# Shaping a nanobody against ribosomal protein uS19

A tyrosine sits in a loop of our target, the archaeal small ribosomal subunit protein uS19, sharing a surface with a short strand and a pair of helical glutamates. What should a nanobody offer such a site? Every structure here is predicted, and each effect rests on a computed rating of the interface, not on measurement.

Target: MMKDKVFKFRGKTMEELTKMTNEEFALLLNSRKRRSLLRLNRHDSKKILEKVDSGKSKLRTHSRTTVITPKLVGKTIEVYNGQKFIPVKITEEMLGYYLGEFSQTRRIASHKGIGVGATKSSKNQGKK

Starting nanobody: DVQLVESGGGLVQPGGSLRLSCAASGRTSDIGLMGWFRQAPGKAREFVVAIFPFGGTYDAVSLEGRFTISRDNAKNTVYLQINSLRPEDTAVYYCASAGPGGPPSRIRSFEPDYWGQGTLVTVSS

Computed backbone of the complex, before any changes:
């Protein structure tokens, strides 16, 4: 990537980060992400972590809410977006985000969820 | 839209330390990545360091870890701690920001949307 720059996350290099357990890494996250990572007992999330630990090179998951950890960096994971699996190459800048944030699709909500009229928007945006 | 105001520049002796501040105001909900660049007399502006909202940083390797960025999201302020100052660190230091802070698809290079006016750091020889 950028040879003249070095990435750190909360002061730690990637070498240090990849040596951390999930519990140790969770301490570097905000409360919501920390709780999500530490309560990772969902079958899909556990399954993708096991596949990464086994060294498989192409990985596929429906779990859009899996927190990106250092062990995932450098992998390509196909993440379901509601219609198809989108390949996502995980880089260090993605640490602490959810996988689904990078499996973007069409502008999902703009035409479906709103029927546009929502936005008819009327004043329903007023809660913002 | 976003205004960035640097402070903390000045004259320092070699080996000394200095802390710069950059306060962001205006449409701060659009601020994601913040960082510092510098421009020495007669030189091109160069990258120093950048910090993401969640704490990731990119540090220029050539600066040998002497530059530490930190961020106070509640105050929309970033700080640059500069240690072991050398005469070649003499430059105008610019705060910069890019936003909105979306997914990192925009981070192949830090491409600032907003710049501060700069603060001069002079290291006596």
């Amino acid at each position: 990537m950028m040879k003249d720059k070095v990435f750190k996350f909360r002061g730690k290099t990637m070498e240090e980060l990849t040596k951390m357990t999930n519990e140790e890494f969770a301490l570097l996250l905000n409360s919501r992400k920390r709780r999500s990572l530490l309560r990772l007992n969902r079958h899909d999330s556990k399954k993708i972590l096991e596949k990464v630990d086994s060294g498989k090179s192409k990985l596929r998951t429906h779990s859009r809410t899996t927190v990106i950890t250092p062990k995932l960096v450098g992998k390509t994971i196909e993440v379901y977006n509601g219609q198809k699996f989108i390949p996502v190459k995980i880089t260090e800048e993605m640490l602490g985000y959810y996988l689904g944030e990078f499996s973007q699709t069409r502008r999902i909500a703009s035409h479906k969820g709103i029927g546009v009229g929502a936005t008819k928007s009327s004043k329903n945006q007023g809660k913002k | 839209d976003v205004q960035l105001v640097e402070s903390g520049g000045g004259l320092v002796q070699p080996g000394g330390s200095l802390r710069l501040s950059c306060a962001a105001s205006g449409r701060t909900s659009d601020i994601g990545l913040m960082g510092w660049f510098r421009q020495a007399p007669g030189k091109a502006r160069e990258f120093v360091v950048a910090i993401f909202p969640f704490g990731g940083t990119y540090d220029a390797v050539s600066l040998e870890g002497r530059f530490t960025i930190s961020r106070d999201n509640a105050k929309n302020t970033v700080y640059l701690q500069i240690n072991s100052l050398r005469p070649e660190d003499t430059a105008v230091y610019y705060c910069a920001s890019a936003g909105p802070g979306g997914p990192p698809s925009r981070i192949r290079s830090f491409e600032p949307d907003y710049w501060g006016q700069g603060t001069l750091v002079t290291v006596s020889s």

Numbering runs sequentially along each chain, following no antibody scheme. The binder's G55, T57, D59 and V61, in and just beyond CDR2, pair backbones with target R10, K8, V6 and D4. Binder F54 rests on that tyrosine, Y97, while CDR3 reaches target E93, M94 and F102. We compare each mutant with the baseline, the best design so far.

## 1. T57->D and P104->M

Binder T57 pairs with target K8, and P104 rests against target E93, M94 and F102. What do these mutations do to affinity? They lower it sharply, the prediction says. No reliable pose emerges, and we cannot apportion blame between them.

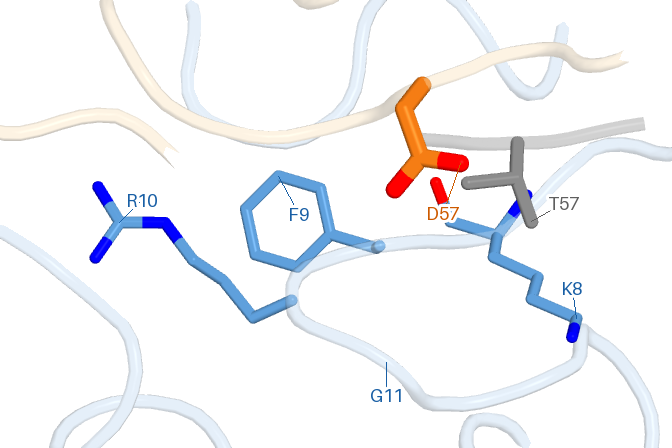
T57->D beside target K8, F9 and R10, with the old side chain gray, the new orange and the target blue. Throughout, dashed lines are the polar contacts of just the one model drawn; the description keeps to bonds found in a majority of the models.

## 2. Y58->I

Binder Y58 lies against target M2, K5, F7 and E93, hydrogen-bonding to E93. Tighter or looser with isoleucine? Looser, as modelled, with placement uncertain. A shorter, branched side chain probably cannot span those neighbours, and it has no hydroxyl.

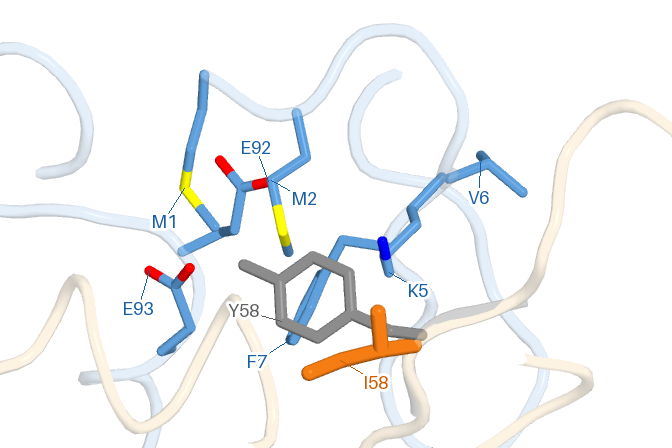
Y58->I among target M2, K5, F7 and E93.

## 3. G56->D

Binder G56 only grazes target F7, K8 and F9. Could aspartate weaken the interaction? Yes, a large loss is predicted, with no convincing complex. Perhaps a side chain crowds the paired strands, or this turn needs glycine's flexibility.

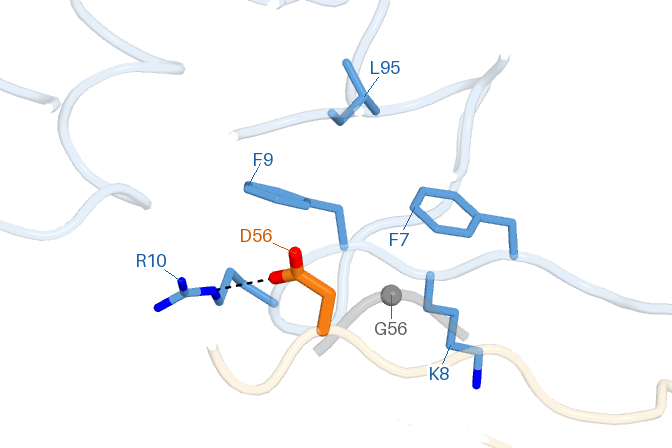
G56->D beside target F7, K8 and F9.

## 4. G56->S and G102->I

Binder G56 skims the target strand, while G102 in CDR3 has no lasting contact. What happens to affinity? It falls in the prediction, and the pose becomes uncertain. Even serine may be too much at 56, though isoleucine could be responsible.

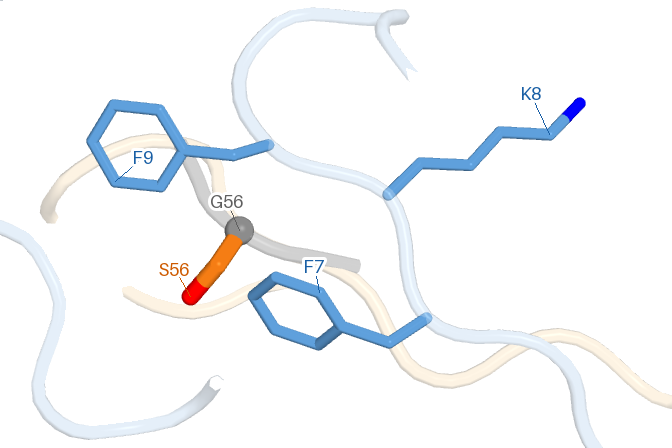
G56->S beside target F7, K8 and F9.

## 5. F52->Y and Y58->F

Both binder rings touch target E93, and Y58 hydrogen-bonds to it. Tighter or looser when one gains a hydroxyl and the other loses one? Looser, by computation, with no dependable pose. The missing hydrogen bond is plausibly involved, but neither mutation is tested alone.

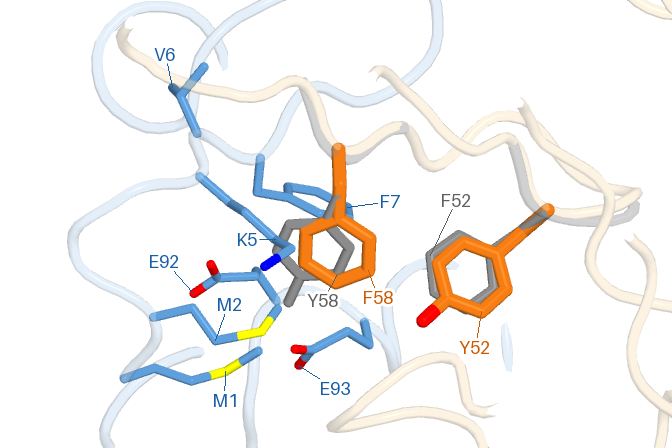
F52->Y and Y58->F near target K5, F7 and E93.

## 6. F52->L and G55->R

Binder F52 leans on target E93, and G55 pairs with target R10. Could these mutations weaken the interaction? Yes, predicted binding drops steeply. Without a trustworthy structure, we can only suspect lost ring packing or a strained turn.

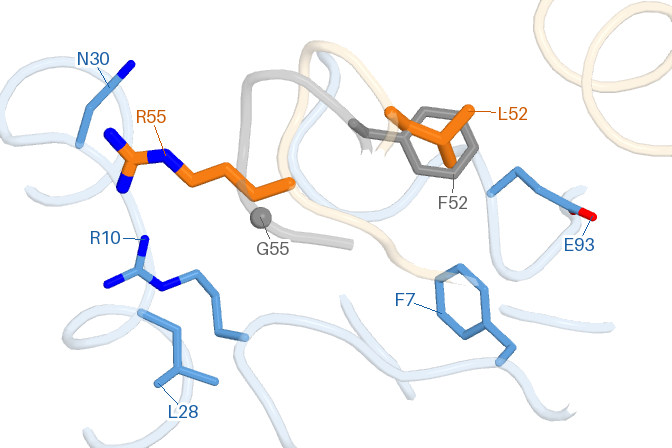
F52->L and G55->R near target F7, R10 and E93.

## 7. P53->R

Binder P53 sits in CDR2 without steadily touching the target. What does arginine do to affinity? It raises predicted affinity, and this mutant becomes the baseline.

The binder shifts, and R53 lies against target Y97, adding a backbone hydrogen bond to it. Binder F54 now reaches target G96, and P103 reaches target E93 and M94. The gain may come from releasing proline's constrained backbone as much as from arginine itself.

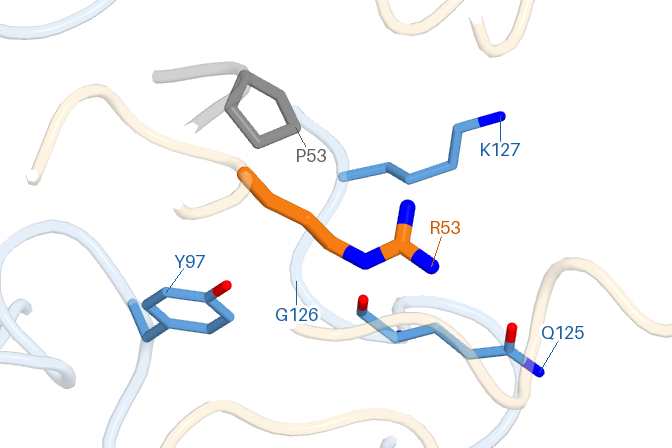
P53->R with target Y97, Q125, G126 and K127.

## 8. S29->D and G55->N

Binder S29 in CDR1 has no regular partner, while G55 bonds to the backbone of target R10. Tighter or looser? Much looser, as computed, with no settled pose. Suspicion falls on the interface glycine, though this pair cannot establish that.

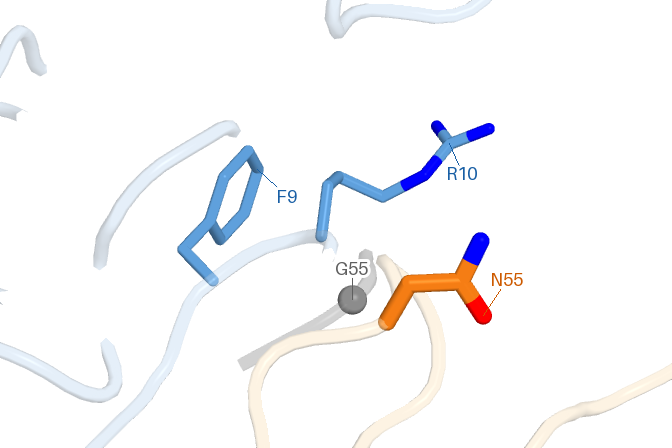
G55->N beside target F9 and R10.

## 9. F52->D and G56->E

Binder F52 touches target E93, and G56 brushes the strand. Could two acids here weaken the interaction? Yes, severely, in a prediction that leaves the placement unresolved. Repulsion from E93 and loss of the glycine are both reasonable guesses.

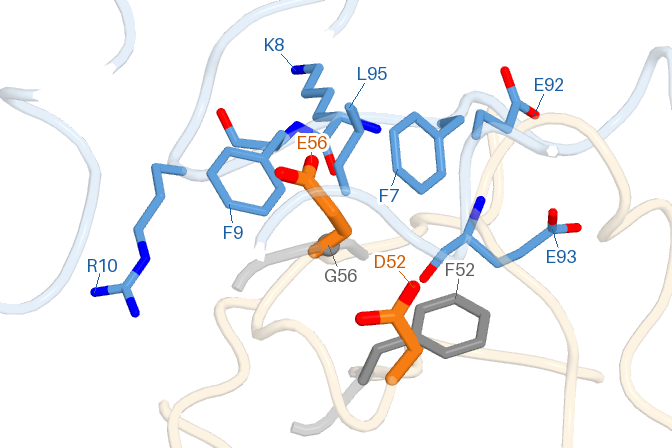
F52->D and G56->E near target F7, K8, F9 and E93.

## 10. P104->T and R108->K

In this baseline, binder P104 lacks a steady partner, and R108, also in CDR3, touches target M2. What do the mutations do to affinity? Nothing meaningful is predicted, so the baseline stays. The pose shifts, T104 meets target F102, and K108 lets go of M2, possibly an even trade.

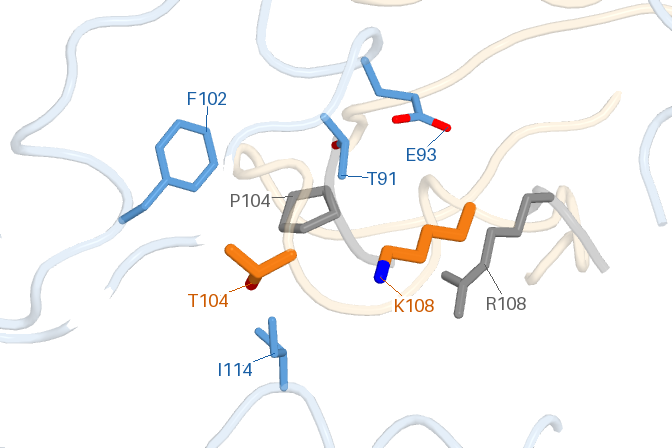
P104->T and R108->K with target T91, E93 and F102.

## 11. G55->H

Binder G55 holds target R10 backbone to backbone. Tighter or looser with histidine? Looser, the prediction says.

H55 keeps that bond and adds packing and another hydrogen bond to R10. But the binder moves: P104 gains target E93 and Y97, while F54 loses its bond to R10 and P103 leaves target E93 and M94. The local gain apparently fails to repay the rearrangement.

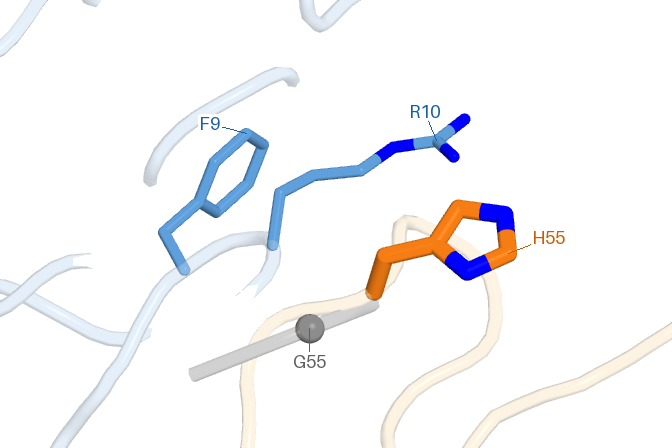
G55->H beside target F9 and R10.

## 12. Y58->R

Binder Y58 now hydrogen-bonds to target E92 and E93, still nestled against M2, K5 and F7. Could arginine weaken the interaction? Yes, a heavy loss is expected, and no credible pose appears. A charge suited to the glutamates evidently cannot replace the ring's fit.

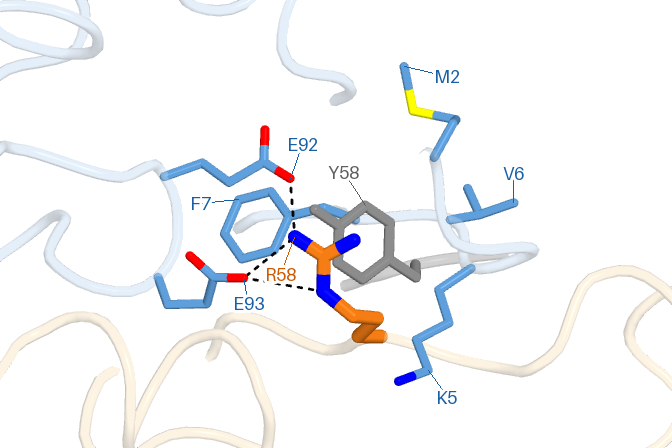
Y58->R among target M2, F7, E92 and E93.

## 13. F54->M

Binder F54 contacts target K33, G96 and Y97, and its backbone bonds to target R10. What does methionine do to affinity? It raises computed affinity, so M54 joins R53 in the baseline.

M54 retains only G96 and Y97. Binder T57 adds a hydrogen bond to the backbone of target K8, while P103 leaves target E93 and M94, and R108 leaves target M2. A flexible side chain may let the paired strands settle better.

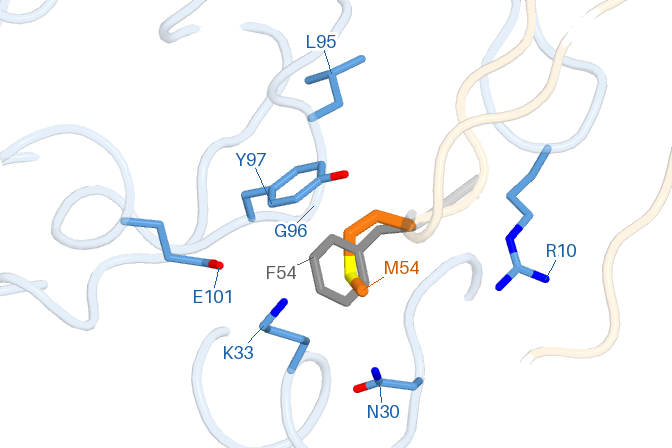
F54->M near target R10, K33, G96 and Y97.

## 14. G101->L

Binder G101 in CDR3 makes no persistent contact. Tighter or looser with leucine? Neither, really, as modelled, and we keep the baseline. L101 covers target Y97 and F102, but binder P103 loses both and P104 loses F102. One hydrophobic contact seems simply to replace another.

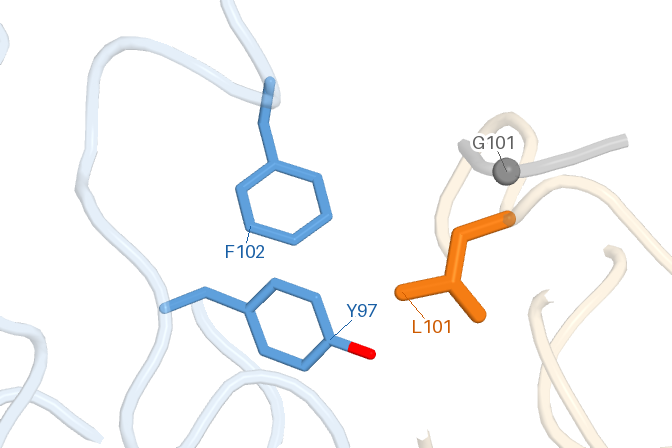
G101->L beside target Y97 and F102.

## 15. Y58->N

Binder Y58 rests on target M2, K5 and F7 and bonds to E92 and E93. Could asparagine weaken the interaction? Yes, greatly, by prediction, leaving no clear pose. Its amide can hydrogen-bond but probably lacks the tyrosine's reach and broad face.

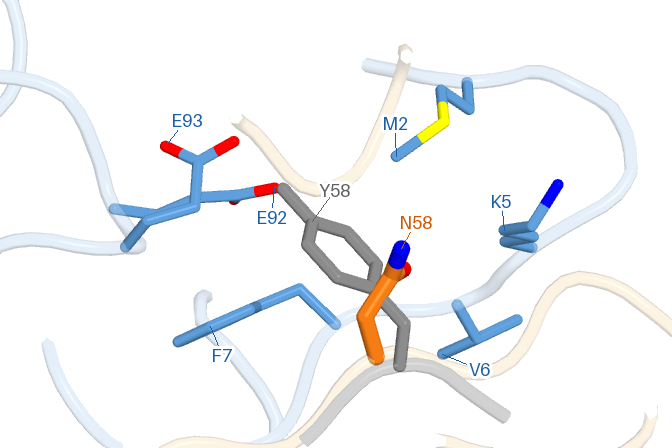
Y58->N among target M2, K5, F7, E92 and E93.

## 16. G56->K and D59->Y

Binder G56 lightly touches the target strand, and D59 pairs with target V6. What becomes of affinity? Predicted affinity plunges, and the complex is poorly defined. That fits a need for glycine at 56, although the tyrosine may contribute.

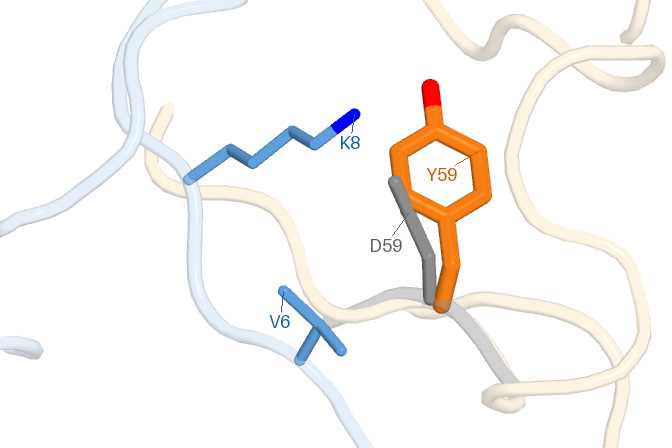
D59->Y beside target V6 and K8.

## 17. R53->T

In the present baseline, binder R53 only grazes target Y97. Tighter or looser with threonine? Neither, in the computation, so arginine stays. T53 grazes Y97 too, while binder P103 loses contact with it. This suggests that removing proline matters more than supplying arginine.

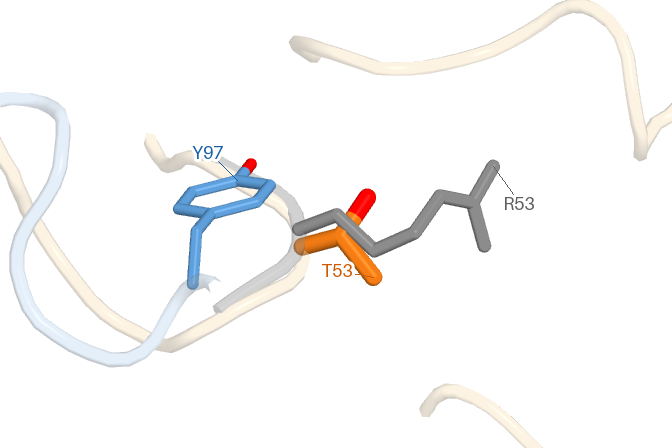
R53->T beside target Y97.

## 18. G32->D and G101->L

Neither binder glycine, in CDR1 or CDR3, holds the target steadily. Could replacing both weaken the interaction? Unlikely; it is predicted to strengthen, and both mutations are kept.

The pose shifts, D32 presses against target Y97 and hydrogen-bonds to it, and binder R53 forms a salt bridge with target E101. L101 again takes over target Y97 and F102 from the CDR3 prolines. Since leucine alone changes little, D32 probably makes the difference, perhaps with leucine's help.

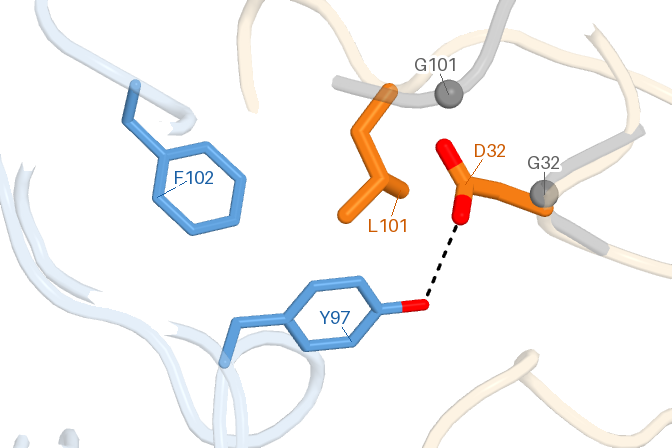
G32->D and G101->L beside target Y97 and F102.

## What the target asks of a binder

The best design carries G32->D, P53->R, F54->M and G101->L. It is predicted to bind far better than the start, with a confidently modelled interface.

Final nanobody: DVQLVESGGGLVQPGGSLRLSCAASGRTSDIDLMGWFRQAPGKAREFVVAIFRMGGTYDAVSLEGRFTISRDNAKNTVYLQINSLRPEDTAVYYCASAGPLGPPSRIRSFEPDYWGQGTLVTVSS

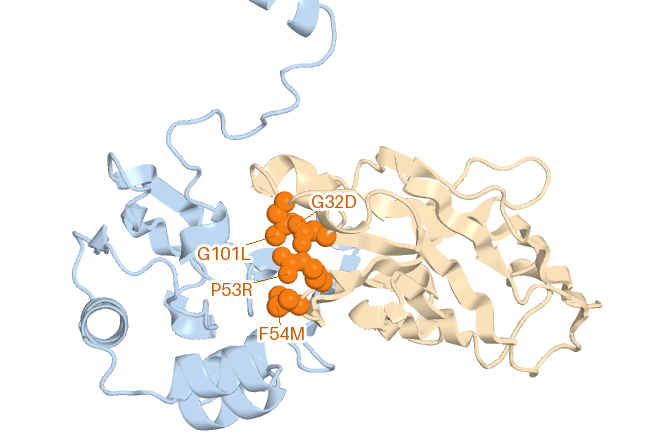
The final complex, target pale blue and binder pale orange, with side chains changed from the start as orange spheres.

The predictions favor backbone pairing along the target strand through binder positions 55, 57, 59 and 61. They favor tyrosine at 58, with a ring for target M2, K5 and F7 and a hydroxyl for E92 and E93. Around target Y97, they prefer a flexible hydrophobic residue at 54, arginine or possibly threonine over proline at 53, and a hydrogen-bonding aspartate at 32 alongside leucine at 101.

They argue against replacing binder Y58 or adding side chains at G55 and G56. Binder F52 also seems worth keeping, though it is only ever changed in pairs. Avoid judging a mutation by its own new contacts, because in these models a gain at one position often displaces a neighbour.